# Mutating an antibody Fv against a DUF7344 protein

The target is a DUF7344 domain-containing protein from Halobacteria: MSPDDPVHDVGTLSLDACLELLSNRQRRVILEFFLDSETNHASVDELISEIINEEASRTGERPGHDAVASTMFHVHLPKFADANVLEYDTRHLEVRYRGDPLIEAAYAKIQEIE

The starting Fv, with heavy (H:) and light (L:) chains each numbered sequentially: VH: QVQLVQSGAEVKKPGSSVKVSCKASGGSINRGPLSWVRQAPGQGLEWMGWILPSAGSTNYAQKFQGRVIITADESSNTAYMELNSLKSEDTAVYYCAKGERRPPGRRQPLKNRVKIIWGQGTMVTVSS VL: DIVLTQTPLSLPVSLGDQASISCRSSQSDGWDEDPDNRHWYLQKPGQSPKLLIYKDSKRASGVPDRFSGSGSGTDFTLKISRVEAEDLGVYFCSQITYSGTRTFGAGTKLELK

Structure prediction before any mutation:
């Protein structure tokens, strides 16, 4: 990842880091959750529920809670936190969305393709 | 277009209970939390609690803890608020409210996209 | 619990005036002192409330740009650059706590002089 990408407008997120975050459906669900939310705060349970609901709506089957939770804690939250797009409180299992102008603009472009 | 339609007005005696329903259409109640808010005549808004239906978790304002029960039924796409041990001070319009959630992957503007949908309100009158 | 104090409680205006409504929170909430959890609602007579501003300064869907919100520390403000007849009603500030609970101010009635 490169925080020094010269075309990056306002935030510090490089295009490569941005695209890595966007490469996973569950991470896109998390991003959309906060873009549609009136608040930047959520519990981890809210995010897990949104992922389960999205998959059930798309496929007709509900994924296992433990599998989604495991991926959330071991993959998604660390990746978002390393990129400074989310913060999470491991003590209370709460998340704060910080966002980034590049990831949000890139996500809007991805939605145009679909 | 998500809409929330609530059950009709009720008149109750002190000490009884009321159960107000809130049926969603145009979207699932499982998408995000659903809140209950009340407004006594001529007064401001008072948040009572919320439910996250997909997780079954609830959060109640301290004032209502022990008297309020918020539930949801996914099959009927309906949430409920039950308030027990009614007093005259519980006379109010009761609203359900939730953020609008569109199908995932749909193209949306980046700005000005958040909307909160409110039910029409249910008048509950508690009188002896 | 957080208490929100709104001022003024009544705000008489003429159409075309600028209006400003203030809200003070009894305590800062959240991760740090970054104010991103405050809302403004408008309730017109006989109607349900309508979200105007969320995350301190973002306009909700369908809200015209004459509405703006700002906040610093425990204080946050709604401004209307040019009041129109459709803007009359009662304005409520609101704050969401770290734990997800919500609180409302007492309201400010925006009304014609």
């Amino acid at each position: 990842m490169s925080p020094d990408d010269p075309v990056h407008d306002v935030g510090t997120l490089s295009l490569d880091a941005c695209l890595e975050l966007l490469s996973n459906r569950q991470r896109r669900v998390i991003l959309e959750f906060f873009l549609d939310s009136e608040t930047n705060h959520a519990s981890v349970d809210e995010l897990i529920s949104e992922i389960i609901n999205e998959e059930a709506s798309r496929t007709g089957e509900r994924p296992g809670h433990d599998a989604v939770a495991s991926t959330m804690f071991h993959v998604h939250l660390p990746k978002f936190a390393d990129a400074n797009v989310l913060e999470y409180d491991t003590r209370h299992l709460e998340v704060r969305y910080r966002g980034d102008p590049l990831i949000e603009a890139a996500y809007a472009k991805i939605q145009e393709i679909e | 277009q998500v809409q929330l339609v609530q059950s009709g007005a009720e008149v109750k005696k002190p000490g009884s209970s009321v159960k107000v329903s809130c049926k969603a259409s145009g979207g699932s109640i499982n998408r995000g939390p659903l809140s209950w808010v009340r407004q006594a005549p001529g007064q401001g808004l008072e948040w009572m609690g919320w439910i996250l239906p997909s997780a079954g978790s609830t959060n109640y304002a301290q004032k209502f803890q022990g008297r309020v029960i918020i539930t949801a039924d996914e099959s009927s796409n309906t949430a409920y608020m039950e308030l027990n041990s009614l007093k005259s001070e519980d006379t109010a319009v009761y609203y359900c409210a939730k953020g609008e959630r569109r199908p995932p992957g749909r193209r949306q503007p980046l700005k000005n996209r958040v909307k909160i949908i409110w039910g029409q309100g249910t008048m509950v009158t508690v009188s002896s | 619990d957080i208490v929100l104090t709104q001022t003024p409680l009544s705000l008489p205006v003429s159409l075309g005036d600028q209006a400003s409504i203030s809200c003070r929170s009894s305590q800062s909430d959240g991760w740090d002192e970054d104010p991103d959890n405050r809302h403004w609602y408008l309730q017109k007579p006989g109607q349900s409330p309508k979200l105007l501003i969320y995350k301190d300064s973002k306009r909700a869907s369908g809200v015209p740009d004459r509405f703006s919100g700002s906040g610093s520390g425990t204080d946050f403000t709604l401004k209307i650059s040019r009041v129109e007849a459709e803007d009359l009603g009662v304005y409520f500030c609101s704050q969401i706590t770290y734990s997800g609970t919500r609180t409302f101010g007492a309201g400010t009635k925006l009304e014609l002089k």

All structures here are computed, so every effect on binding is a prediction, not a measurement.

## H:asparagine 30 to histidine, H:glycine 105 to proline

Is binding increased, decreased or unchanged by these mutations?

Prediction: Decreased. H:Asn30 makes a backbone hydrogen bond to target Asn53, which histidine only grazes. Neither residue at H:105 holds the target, though proline may restrict the loop. The starting design remains the current lead.

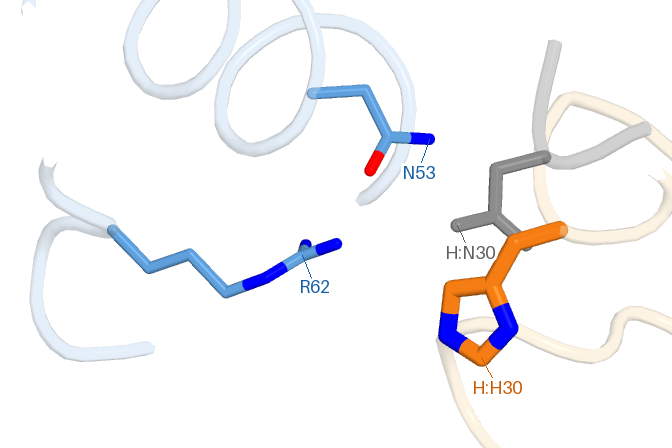
H:asparagine 30 to histidine, with the old side chain gray, the new one orange, and target Asn53 and Arg62 blue. Here and below, any dashes link polar atoms that lie close in one sampled model; a bond that most other predictions lack is treated as absent in the text.

## H:leucine 52 to lysine, H:arginine 113 to leucine, L:isoleucine 96 to asparagine

Does this combination compromise binding?

Prediction: Yes, it does. H:Lys52 adds a salt bridge to target Glu46, but removing H:Arg113 forfeits bridges to target Glu32 and Asp36, and L:Asn96 scarcely reaches target Thr39. The losses seem to outweigh the gain.

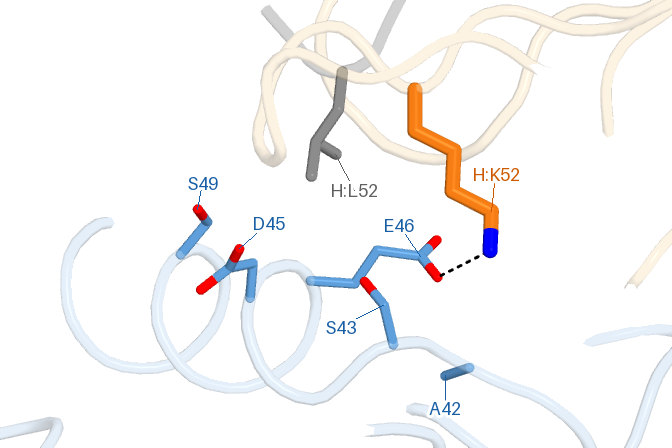
H:leucine 52 to lysine, beside target Asp45, Glu46 and Ser49.

## H:asparagine 30 to histidine, H:arginine 107 to lysine, L:lysine 55 to asparagine

Does this mutant bind less or more avidly than the current lead?

Prediction: Far less avidly, and its placement is uncertain. L:Lys55 normally hydrogen-bonds to target Asn40 and the backbone of Phe34 and Ser37. Asparagine may be too short for that job, although the heavy-chain mutations also put contacts at risk.

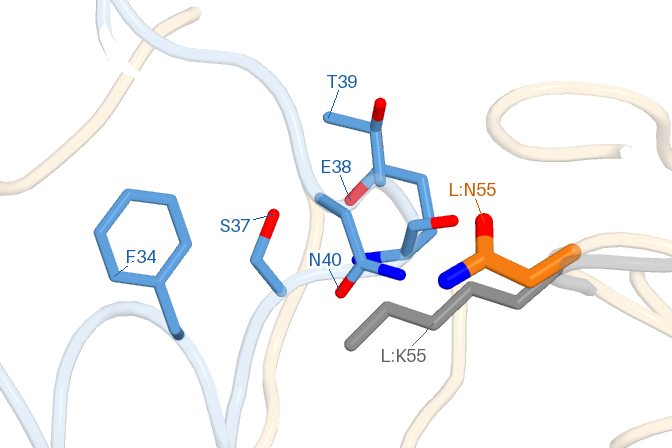
L:lysine 55 to asparagine, overlaid on the earlier pose, with target Phe34, Ser37 and Asn40.

## L:aspartate 32 to tyrosine, L:tyrosine 54 to threonine, L:tyrosine 98 to leucine

Would these mutations make the binder better?

Prediction: Probably not; it looks far worse. The original residues meet target Arg96, Glu38 and Asp89, through a salt bridge, packing and a hydrogen bond respectively. The mutant has no reliable pose, so we cannot tell which contacts fail.

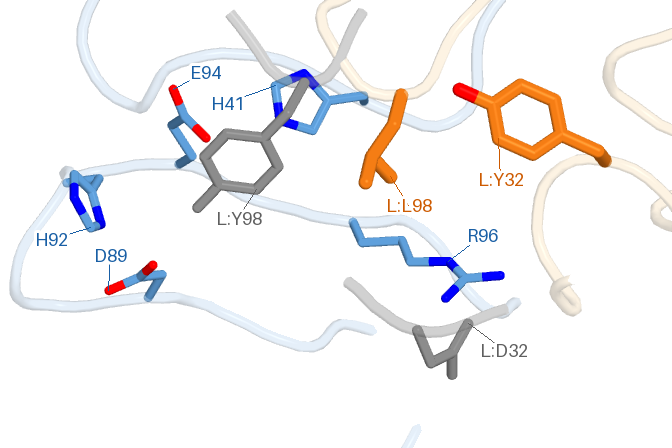
L:tyrosine 98 to leucine and L:aspartate 32 to tyrosine, near target Asp89, His92 and Arg96.

## H:leucine 110 to valine, L:aspartate 32 to valine, L:tyrosine 98 to tryptophan

How does this set alter recognition of the target?

Prediction: Recognition worsens. Uncharged L:Val32 loses the bridge to target Arg96. L:Trp98 trades target Asp89 and His92 for His41, Glu94 and Arg96, while H:Val110 moves from target Glu104 to Leu35 and Tyr107. The new packing apparently fails to compensate.

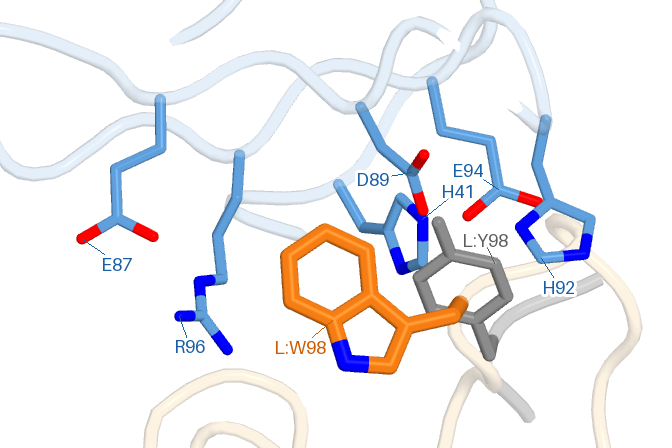
L:tyrosine 98 to tryptophan, among target His41, Asp89, Glu94 and Arg96.

## H:asparagine 30 to aspartate, H:proline 104 to leucine, L:tyrosine 54 to leucine

Does binding rise, fall or hold?

Prediction: It falls sharply, with no trustworthy pose to inspect. Plausibly, an added aspartate is unwelcome near this acidic target, or leucine cannot replace the ring of L:Tyr54 against target Glu38.

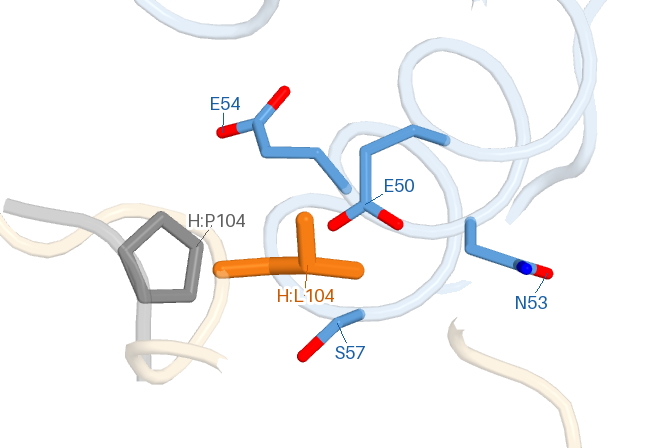
H:proline 104 to leucine, overlaid on the earlier pose, with target Asn53, Glu54 and Ser57.

## H:leucine 52 to valine, H:serine 54 to phenylalanine, L:aspartate 36 to glutamate

Is binding compromised in this mutant?

Prediction: Yes, severely. L:Glu36 keeps its charge yet loses the bridge to target Arg96 and the hydrogen bond to Asn40, suggesting that length matters. H:Phe54 replaces a hydrogen bond to target Ser49 with bulky packing, while H:Val52 still meets target Glu46.

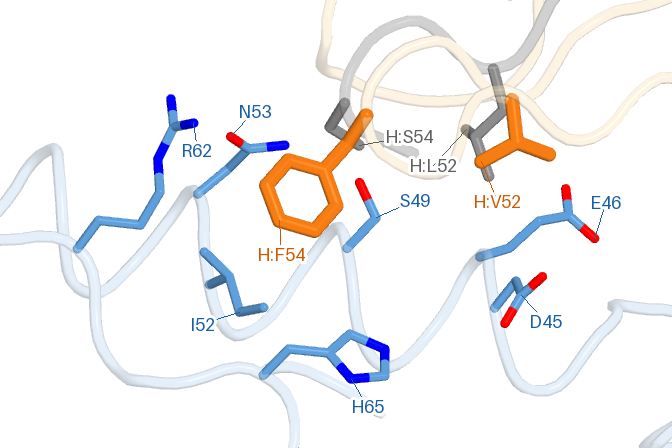
H:serine 54 to phenylalanine and H:leucine 52 to valine, facing target Glu46, Ser49, Ile52 and Arg62.

## H:arginine 107 to lysine, L:alanine 60 to valine, L:tyrosine 98 to leucine

Should we expect more avid binding, or less?

Prediction: Less avid. H:Lys107 leaves the salt bridge with target Glu112 to lie against Glu114. L:Leu98 has no hydroxyl for target Asp89, and L:Asp36 loses its bridge to target Arg96. Position L:60 makes no lasting contact either way.

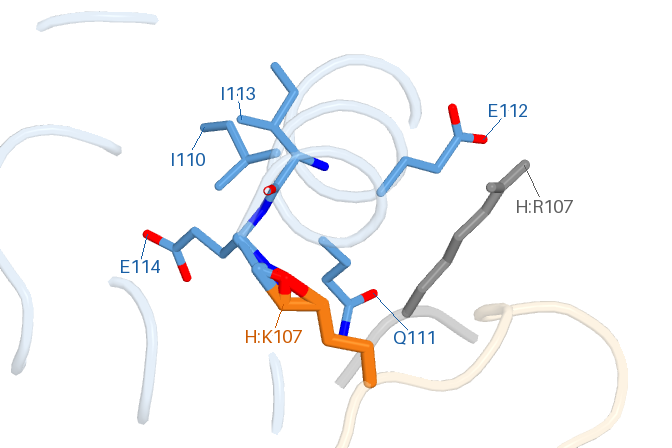
H:arginine 107 to lysine, near target Glu112 and Glu114.

## H:arginine 101 to leucine, L:glycine 30 to serine, L:tyrosine 54 to tryptophan

Would this trio improve the binder?

Prediction: Probably not; it looks much worse, and its pose is doubtful. Leucine cannot reproduce arginine's hydrogen bond to the backbone of target Phe33, and tryptophan may crowd target Glu38. L:Gly30 has no stable contact to lose.

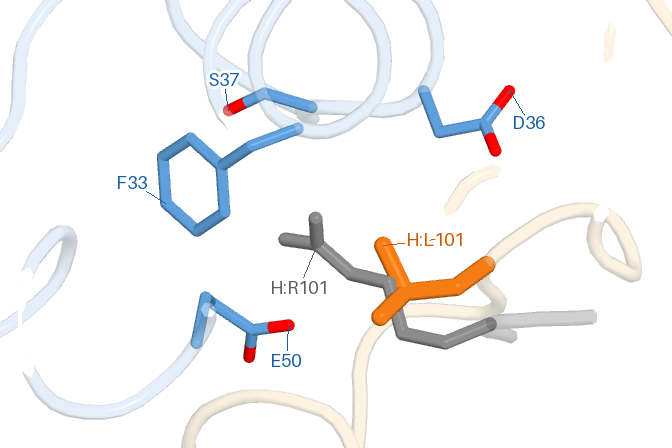
H:arginine 101 to leucine, beside target Phe33, Asp36 and Ser37.

## L:aspartate 32 to alanine, L:isoleucine 96 to leucine

What happens to recognition with this pair?

Prediction: It worsens greatly. Alanine drops the bridge to target Arg96, and leucine, branched differently from isoleucine, only brushes target Thr39. H:Arg101 also releases target Phe33, hinting at a wider shift.

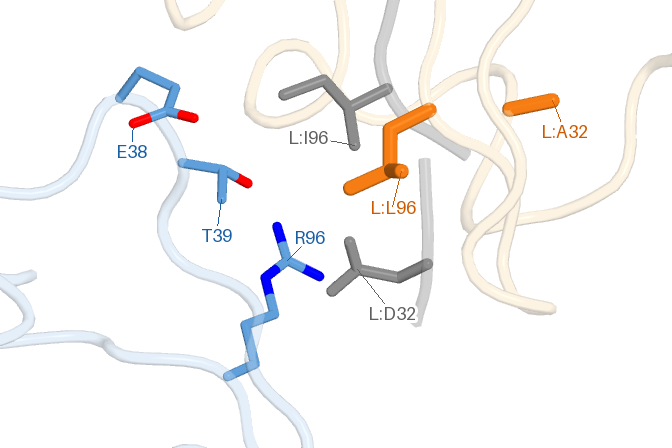
L:isoleucine 96 to leucine and L:aspartate 32 to alanine, with target Glu38, Thr39 and Arg96.

## H:arginine 31 to tyrosine, H:proline 33 to leucine

How would you classify binding: increased, decreased or unchanged?

Prediction: About unchanged. H:Tyr31 gives up the bridge to target Glu50 but rests against Asn53, and H:Leu33 makes fuller contact with target Glu46. These effects may cancel. The starting design is still the current lead.

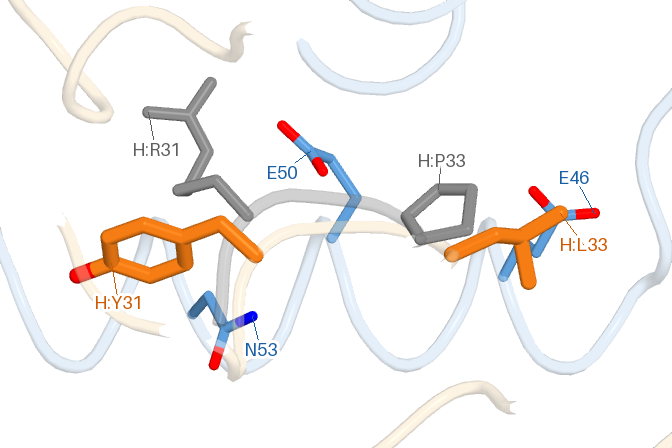
H:arginine 31 to tyrosine and H:proline 33 to leucine, along target Glu46, Glu50 and Asn53.

## H:proline 104 to leucine, L:threonine 97 to glycine

Do these mutations compromise binding?

Prediction: They don't; they strengthen it, and both carry forward. Where proline meets only target Glu54, leucine covers Asn53, Glu54 and Ser57 along the helix. H:Arg102 also gains a bridge to target Glu32. L:Gly97 has no steady contact but could help indirectly. L:Trp31 loses its hydrogen bond to target Glu87, so that bond appears dispensable.

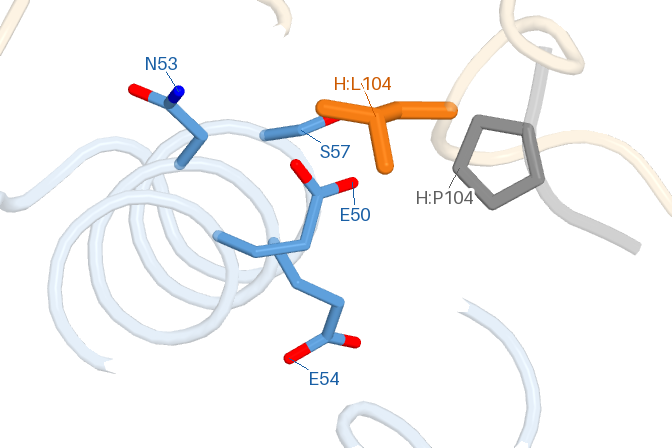
H:proline 104 to leucine, with the old binder overlaid on the new pose, beside target Asn53, Glu54 and Ser57.

## H:arginine 31 to tyrosine, H:valine 114 to proline

Does this mutant bind more or less avidly than the current lead?

Prediction: Less avidly. H:Val114 spans target Asp36, Ser37 and Glu38, whereas proline keeps only Glu38. The bridges from H:Arg31 to target Glu50 and H:Arg102 to target Glu32 also go. Since H:Tyr31 is tolerated in another combination, proline is the likelier cause, though unproven.

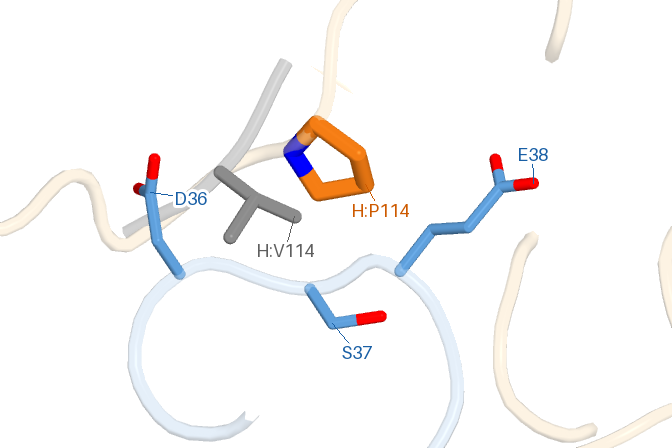
H:valine 114 to proline, against target Asp36, Ser37 and Glu38.

## H:glycine 99 to asparagine, H:arginine 106 to serine, L:tyrosine 98 to leucine

Would the binder be better with these mutations?

Prediction: Probably, yes, and all three join the current lead. H:Asn99 adds hydrogen bonds to target Glu38 and the backbone of Asp36, while H:Arg101 settles against target Asp36 and Ser37. This may outweigh the hydrogen bond to target Asp89 that L:Leu98 gives up. Neither residue at H:106 engages the target steadily.

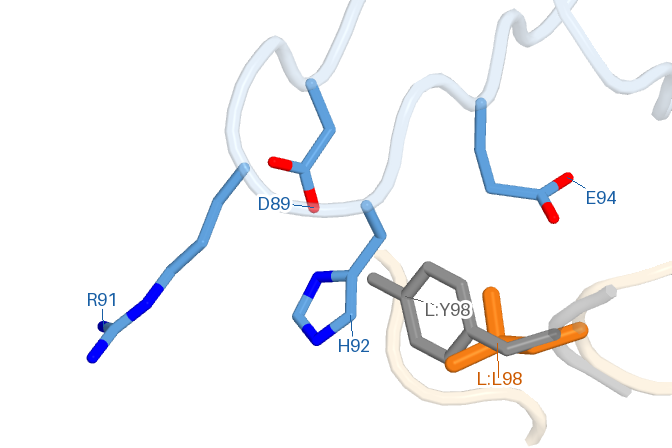
L:tyrosine 98 to leucine, near target Asp89, His92 and Glu94.

## H:proline 33 to lysine, H:serine 54 to valine, H:leucine 104 to phenylalanine

How does recognition respond to this set?

Prediction: It improves, making this mutant the current lead. H:Lys33 forms a salt bridge with target Glu46, H:Val54 exchanges a hydrogen bond for packing against target Ser49 and Ile52, and H:Phe104 extends to target Glu50. Each plausibly suits this acidic helix, but none is tested alone.

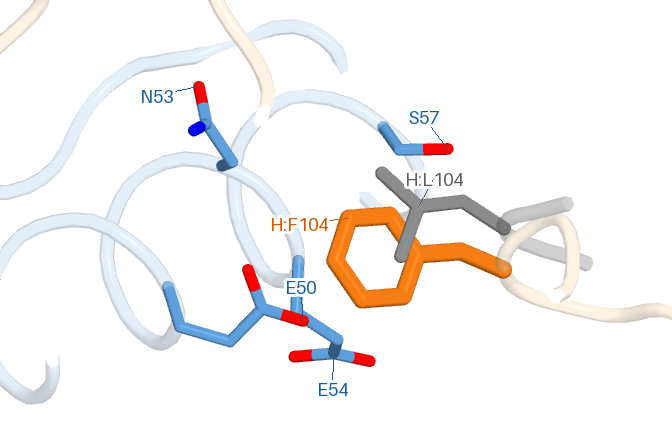
H:leucine 104 to phenylalanine, over target Glu50, Asn53, Glu54 and Ser57.

## H:glycine 32 to aspartate, H:leucine 110 to arginine, L:arginine 102 to asparagine

Does binding increase, decrease or stay level?

Prediction: It decreases, so the current lead stays. H:Asp32 puts a negative charge beside target Glu46, H:Arg110 abandons the packing against target Glu32, Leu35 and Asp36, and L:Asn102 loses the bridge to target Glu38. Any of these could hurt.

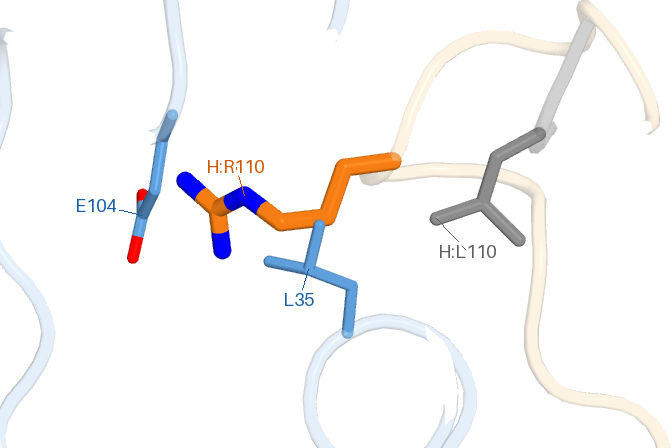
H:leucine 110 to arginine, with the old binder overlaid on the new pose, near target Leu35 and Glu104.

## H:lysine 33 to leucine, H:arginine 102 to leucine, H:phenylalanine 104 to leucine

Do these leucines compromise binding?

Prediction: No, binding is roughly intact, though the mutant is not kept. Bridges to target Glu46 and Glu32 vanish, but H:Leu33 and H:Leu104 respectively lie against those residues, and H:Asn99 regains a hydrogen bond to target Glu38. These contacts may compensate.

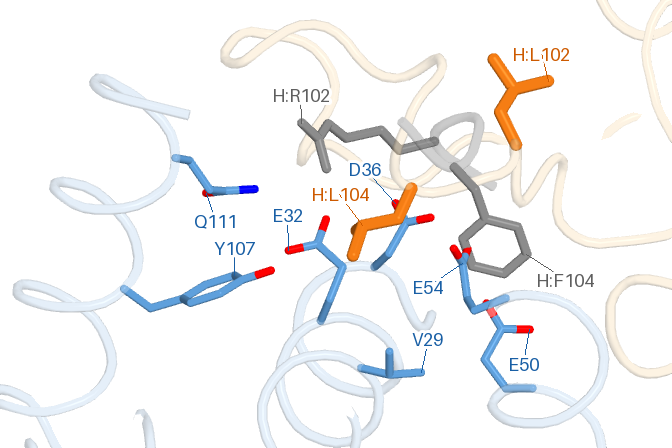
H:phenylalanine 104 to leucine and H:arginine 102 to leucine, with target Glu32, Asp36 and Glu54.

## What does this target want from a binder?

The best design, predicted to be far better than the start, is: VH: QVQLVQSGAEVKKPGSSVKVSCKASGGSINRGKLSWVRQAPGQGLEWMGWILPVAGSTNYAQKFQGRVIITADESSNTAYMELNSLKSEDTAVYYCAKNERRPFGSRQPLKNRVKIIWGQGTMVTVSS VL: DIVLTQTPLSLPVSLGDQASISCRSSQSDGWDEDPDNRHWYLQKPGQSPKLLIYKDSKRASGVPDRFSGSGSGTDFTLKISRVEAEDLGVYFCSQIGLSGTRTFGAGTKLELK

It carries the new residues H:Lys33, H:Val54, H:Asn99, H:Phe104, H:Ser106, L:Gly97 and L:Leu98.

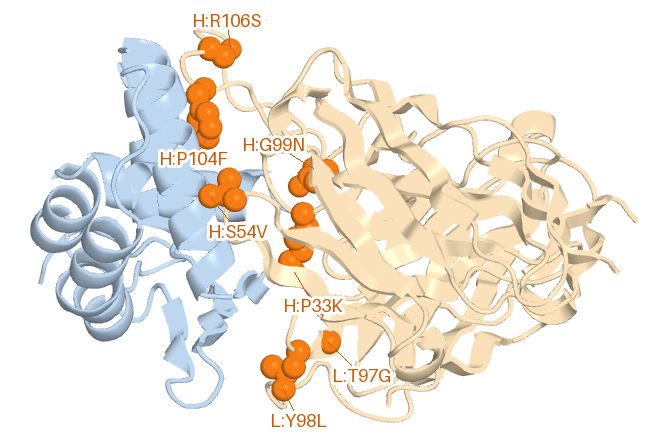
The final complex, with the target pale blue, the binder pale orange and the mutated side chains as orange spheres.

The predictions favor surrounding target residues 33 to 40 with hydrogen-bond donors and positive charge: H:Asn99, H:Arg101 and L:Lys55 reach the backbone, while L:Arg102 pairs with target Glu38. Aromatic L:Tyr54 and aliphatic L:Ile96, H:Leu110 and H:Val114 pack around this stretch. On the target's strands, the models retain the broad ring of L:Trp31 and a short acid, L:Asp36, facing target Arg96.

Along the target helix from Glu46 to Ser57, they favor nonpolar packing, compact at H:54 and larger at H:104. Salt bridges from H:33 and H:102 appear replaceable.

They disfavor replacing L:Tyr54 or H:Asn30, removing the acid at L:32, lengthening L:Asp36, and adding negative charge beside the acidic helix. Each warning is an inference, because every mutant changes several residues together.